Client: How does an antibody grip a surface where charged side chains, which favor water, lie among oily and aromatic ones? My target is an antitoxin from candidate division MSBL1.

Target sequence: MSETVERGGEIRKDPNICDGAPVVEGTRTRVLDIVIAFEHEGLSPDEIVDRYPQLDLGDVHSALSYYYKNVEEIKEALRKKDELWAEK

Starting Fv: VH: EVQLQQSGPELVKPGASVKISCKTSGYTFTRSIMYWVKQSLGKSLEWIGGNIVRIDFPTYKQFFKGKATLTVDKSSSTAYMELRSLTSEDSAVYYCARTSRGQGGLMAFWGQGTSVTVSS VL: DIVMTQSQKFMSTSVGDRVSVTCKSSQNVENLLAWYQQKPGQSPKALIYSISNRVSGVPDHFTGSGSGTDFTLTISNVQSADLAEYFCQQNTFFPSTFGGGTKLEIK

Consultant: It needs to cover the oily groups while finding partners for any polar ones it buries. Every structure and outcome here is computed, not measured. Numbering is sequential along each chain; antibody residues carry VH or VL, and unprefixed residues are the target's.

Client: The first step changes I to L at VH position 33 and G to T at VH position 102. The isoleucine rests against E39 and H40; the glycine grazes G42, S44 and E47.

Consultant: The pair ranks worse than the start. No reliable binding arrangement emerges, so contacts cannot explain why.

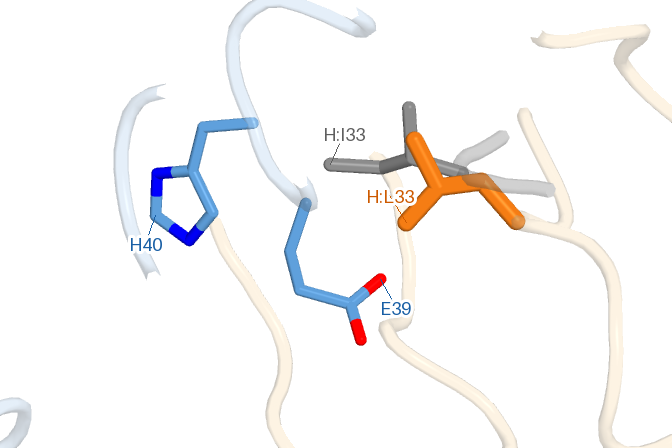
I to L at VH position 33 near E39 and H40, with the old side chain gray, the new orange and target residues blue. Here and below, any dashes link polar atoms that lie close in one sampled model; some don't hold up in repeat predictions, and the text doesn't count them.

Client: What about I to T at VH position 52, in CDR-H2, which also touches E39 and H40?

Consultant: That is expected to reduce affinity. Threonine keeps E39, but both it and VH T59 lose H40. A smaller, polar side chain probably fills this space less well.

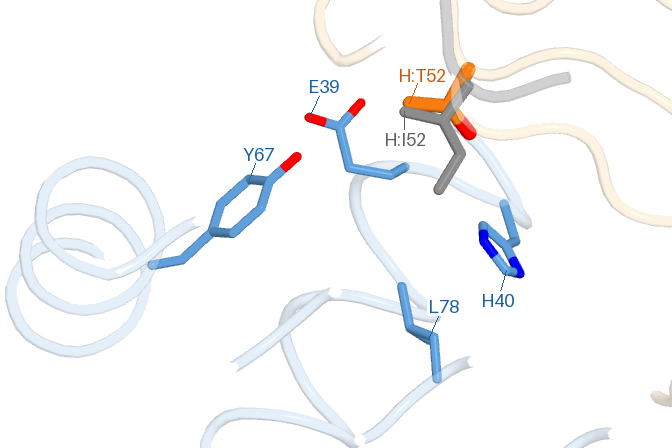
I to T at VH position 52, with E39, H40, Y67 and L78.

Client: And I to L there, plus F to S at VH position 29, which has no steady target contact?

Consultant: This ranks worse. The antibody shifts: VH R31 gains F38 and L43, but the leucine, VH Y35 and VH T59 lose H40. Either replacement could be responsible.

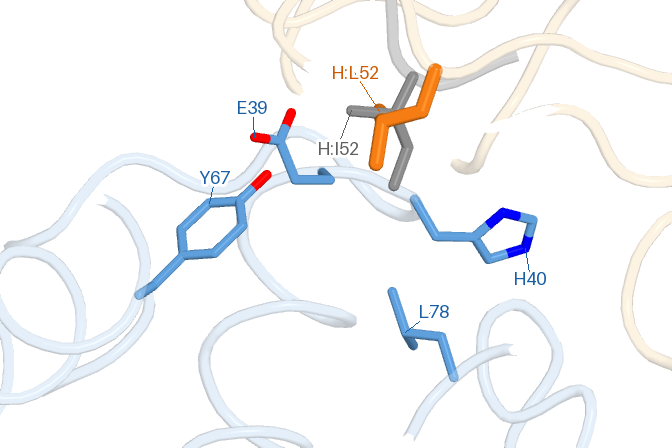
I to L at VH position 52, with E39, H40, Y67 and L78.

Client: VH I55 lies against Y67, V71 and K75, its backbone hydrogen-bonding to K75. What does I to F do?

Consultant: Predicted affinity falls. The ring keeps those neighbors, but the hydrogen bond goes, as does the salt bridge from VH R54 to E39. Extra bulk may displace the loop.

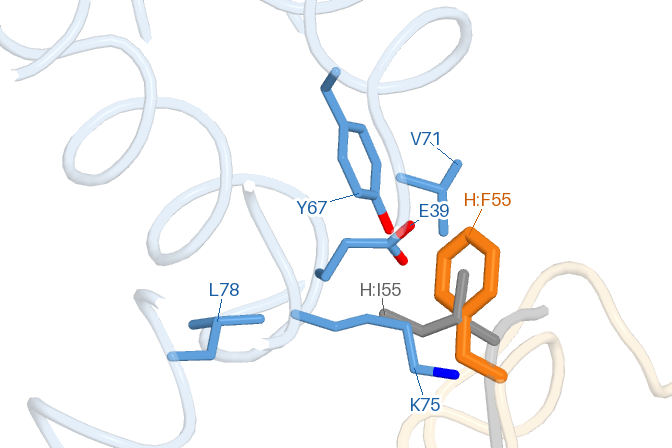
I to F at VH position 55, with Y67, V71 and K75.

Client: Next is P to Y at VL position 95, in CDR-L3, where proline makes no lasting contact.

Consultant: It ranks better and becomes the best design so far. Tyrosine meets W85 and hydrogen-bonds to D82, while its backbone bonds to H40. Unlike proline, it offers a backbone NH and a long aromatic reach, which may outweigh losing the VH R54 salt bridge in this model.

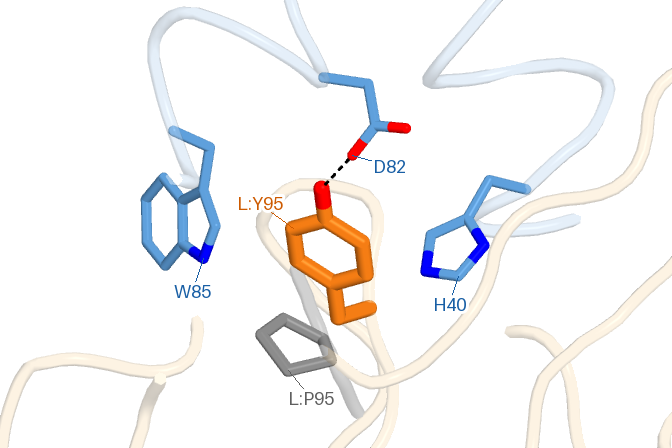
P to Y at VL position 95, with H40, D82 and W85, the old binder overlaid on the new pose.

Client: Now I to T at VH position 33, beside E39 and H40, and E to R at VL position 30, which brushes R51?

Consultant: Together they are expected to enhance affinity, and both carry forward. Threonine hydrogen-bonds to the E39 backbone. Arginine forms a salt bridge with E41, though it lies against the similarly charged R51. VH Y35 and VH W47 also settle against H40. Better polar pairing probably helps, but neither replacement can be credited alone.

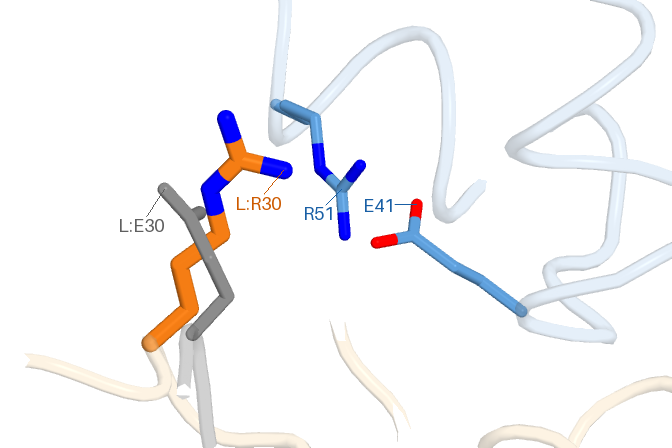
E to R at VL position 30, with E41 and R51.

Client: Take I to E at VH position 52, now touching E39, with F to W at VL position 94, touching I36, L78 and D82.

Consultant: That ranks far worse than the best design so far. Tryptophan adds contacts, including K81 and W85, but VH Y35 loses contacts with H40, and VL R30 its salt bridge. Placing glutamate against E39 suggests charge repulsion, although the larger ring may contribute.

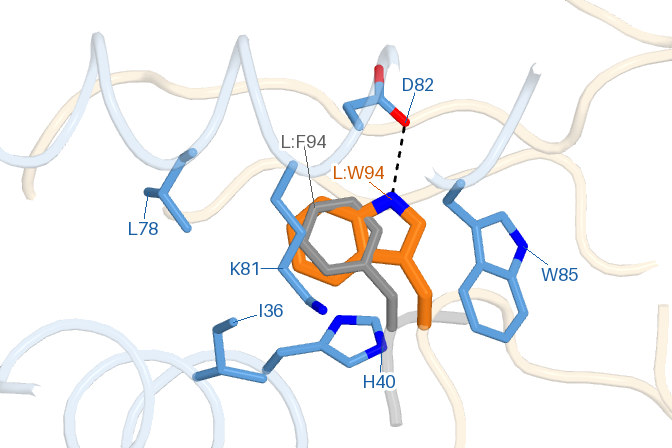
F to W at VL position 94, with I36, L78, D82 and W85.

Client: What about I to L alone at VH position 52, against E39?

Consultant: A large loss of affinity is expected. Leucine still touches E39, so the contacts offer no explanation. Isoleucine's particular shape may matter.

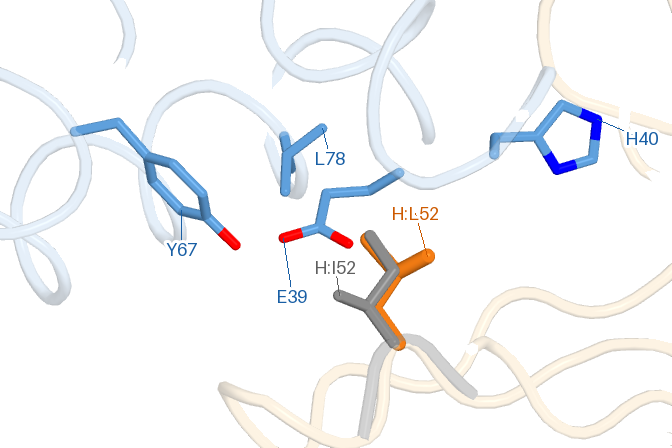
I to L at VH position 52, with E39, H40, Y67 and L78.

Client: And T to S at VH position 99, a CDR-H3 residue without steady target contact?

Consultant: The ranking is about level, so threonine stays. Serine makes no steady contact either, and two polar contacts lost elsewhere have little apparent effect.

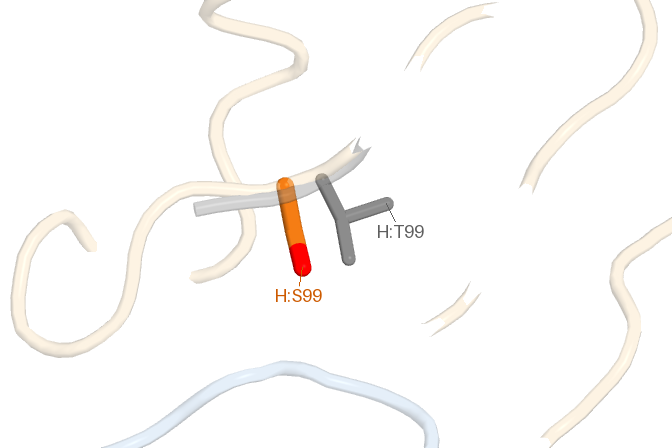
T to S at VH position 99, with no target residue near enough to draw.

Client: This step pairs I to K at VH position 55, against Y67, V71 and K75, with F to V at VL position 94, against I36, L78 and D82.

Consultant: It is expected to reduce affinity sharply. Lysine trades packing against Y67 and K75 for Y68, valine trades D82 for W85, and VH T33 and VH Y35 each lose a hydrogen bond. Positive charge near K75, the missing ring, or both could be costly.

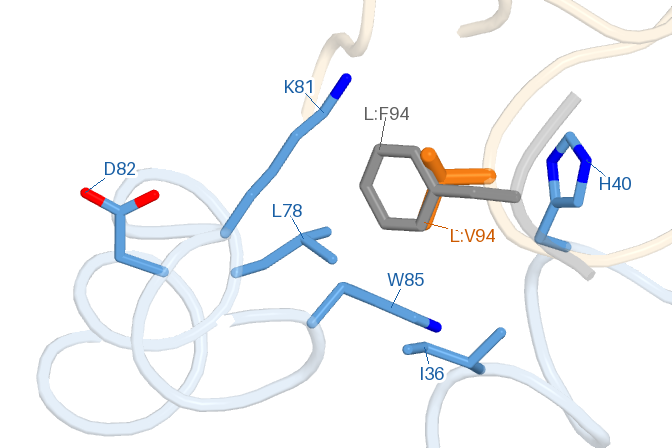
F to V at VL position 94, with I36, L78, D82 and W85.

Client: VL F93 touches W85 and bonds to E41 through its backbone. How does F to H fare?

Consultant: Predicted affinity is essentially unchanged, and phenylalanine remains. Histidine preserves both contacts, plausibly because another flat ring suffices.

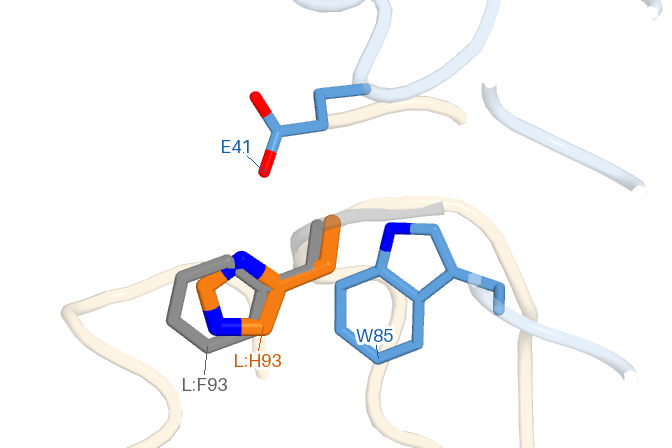
F to H at VL position 93, with E41 and W85.

Client: What of G to Y at VH position 104, which only skims E41 and G42?

Consultant: It ranks about the same and is not kept. Tyrosine reaches L43 and E47, with hydrogen bonds to D50 and, through its backbone, E47. Losses elsewhere, including VH Y35 contacts with H40, may cancel the gains.

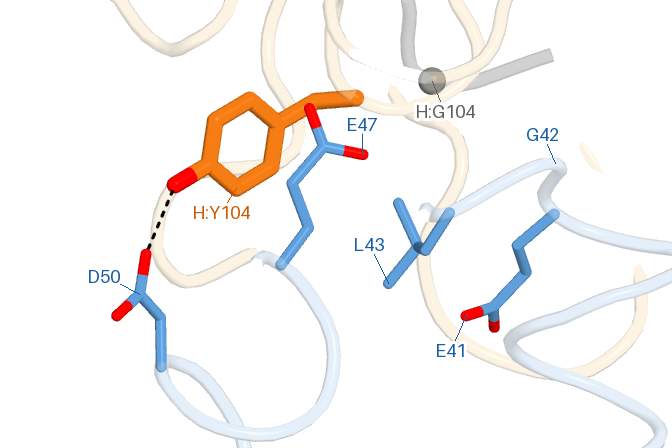
G to Y at VH position 104, with L43, E47 and D50.

Client: VH R101 leans on F38, bonds to its backbone and forms a salt bridge with E39. What happens with R to Y?

Consultant: The design ranks worse. Only the packing against F38 survives, suggesting that arginine's charge and hydrogen-bond donors matter.

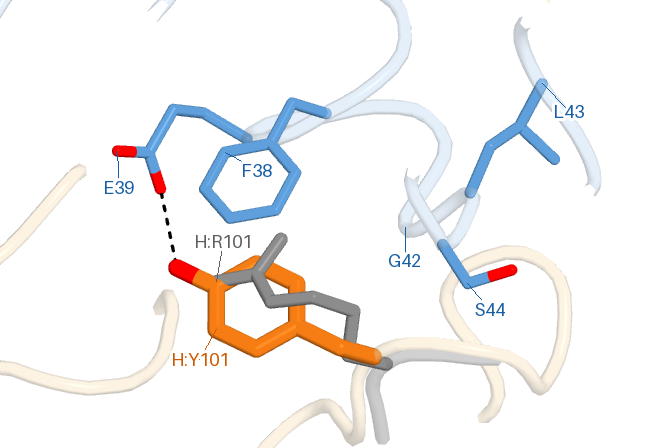
R to Y at VH position 101, with F38 and E39.

Client: Back beside E41 and G42, how about G to F at VH position 104?

Consultant: Lower affinity is expected. Phenylalanine touches L43 and E47 without tyrosine's hydrogen bonds, so perhaps nothing repays the cost of fitting a ring here.

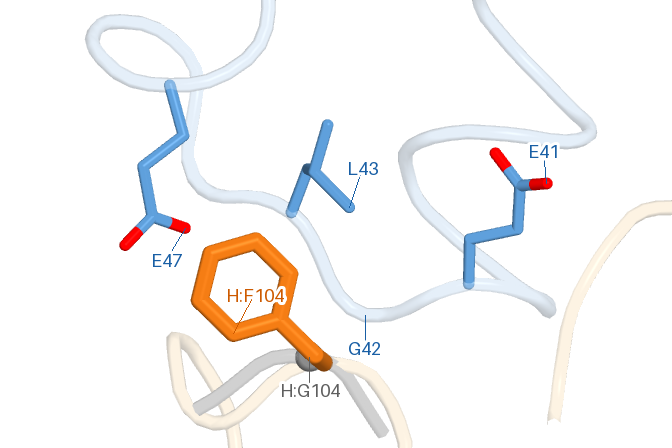
G to F at VH position 104, with E41, G42, L43 and E47.

Client: Consider I to L at VH position 55 and F to Y at VL position 94. The isoleucine contacts Y67, V71 and K75; the phenylalanine, I36, L78 and D82.

Consultant: These rank far worse. Leucine keeps the backbone bond to K75 but stops packing there. Tyrosine leaves I36 and D82, gaining K81, W85 and a backbone bond to H40. One or both sites seem sensitive to exact shape.

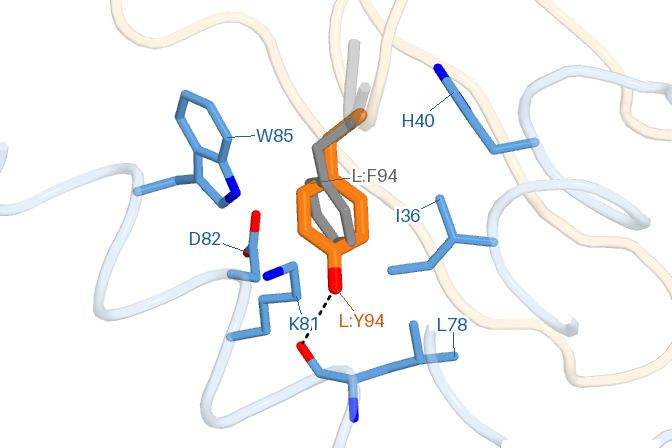
F to Y at VL position 94, with I36, L78, K81 and W85.

Client: And R to L at VL position 30, which contacts E41 and R51, with F to Y at VL position 93, which contacts E41 and W85?

Consultant: Expected affinity holds about steady, and neither is adopted. Leucine loses the E41 salt bridge, and tyrosine loses W85. Relief from repulsion by R51 may compensate.

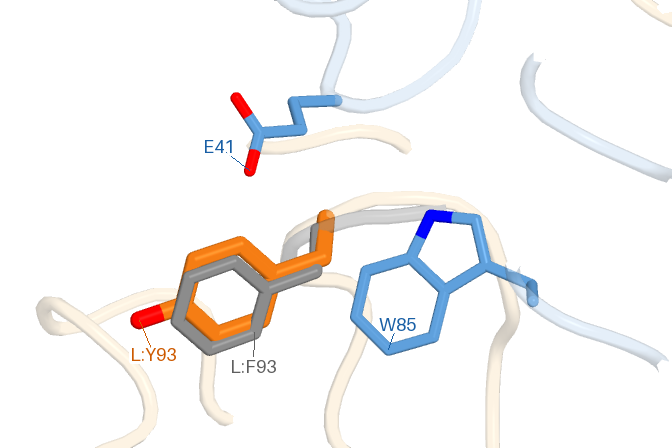
F to Y at VL position 93, with E41 and W85.

Client: Which design is best overall?

Consultant: The one combining P to Y at VL position 95, I to T at VH position 33 and E to R at VL position 30. It ranks far better than the start, with a confidently predicted interface.

Its sequence: VH: EVQLQQSGPELVKPGASVKISCKTSGYTFTRSTMYWVKQSLGKSLEWIGGNIVRIDFPTYKQFFKGKATLTVDKSSSTAYMELRSLTSEDSAVYYCARTSRGQGGLMAFWGQGTSVTVSS VL: DIVMTQSQKFMSTSVGDRVSVTCKSSQNVRNLLAWYQQKPGQSPKALIYSISNRVSGVPDHFTGSGSGTDFTLTISNVQSADLAEYFCQQNTFFYSTFGGGTKLEIK

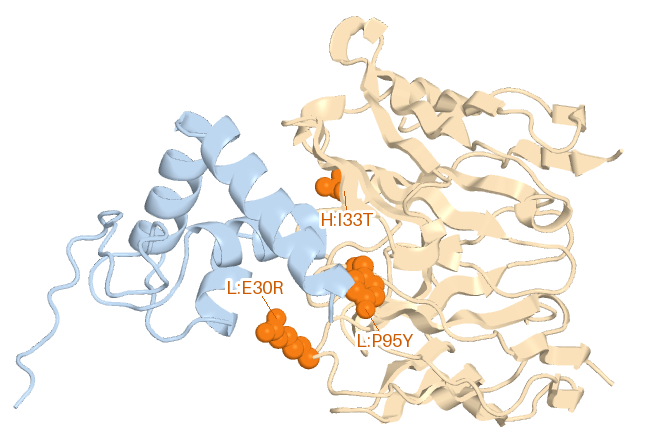
The whole complex, with the target pale blue, the binder pale orange and side chains differing from the start as orange spheres.

Client: So what does this target want?

Consultant: The predictions favor polar partners along F38 to E41: VH R54 and VH R101 for the charge of E39, VH T33 for its backbone, and VH Y35 for H40. VL R30 pairs with E41 but appears replaceable. Alongside, they favor closely fitted oily groups: isoleucine at VH positions 52 and 55, VH F57 and VL F94 against L78, and VL Y95 against W85, the only gain traced to a single replacement.

They discourage reshaping those isoleucines, removing VH R101 or putting a purely oily ring at VH position 104. Replacing VL F94 also looks risky, though that evidence comes only from paired replacements. Neither a similar side chain nor extra contacts guarantees a better predicted fit.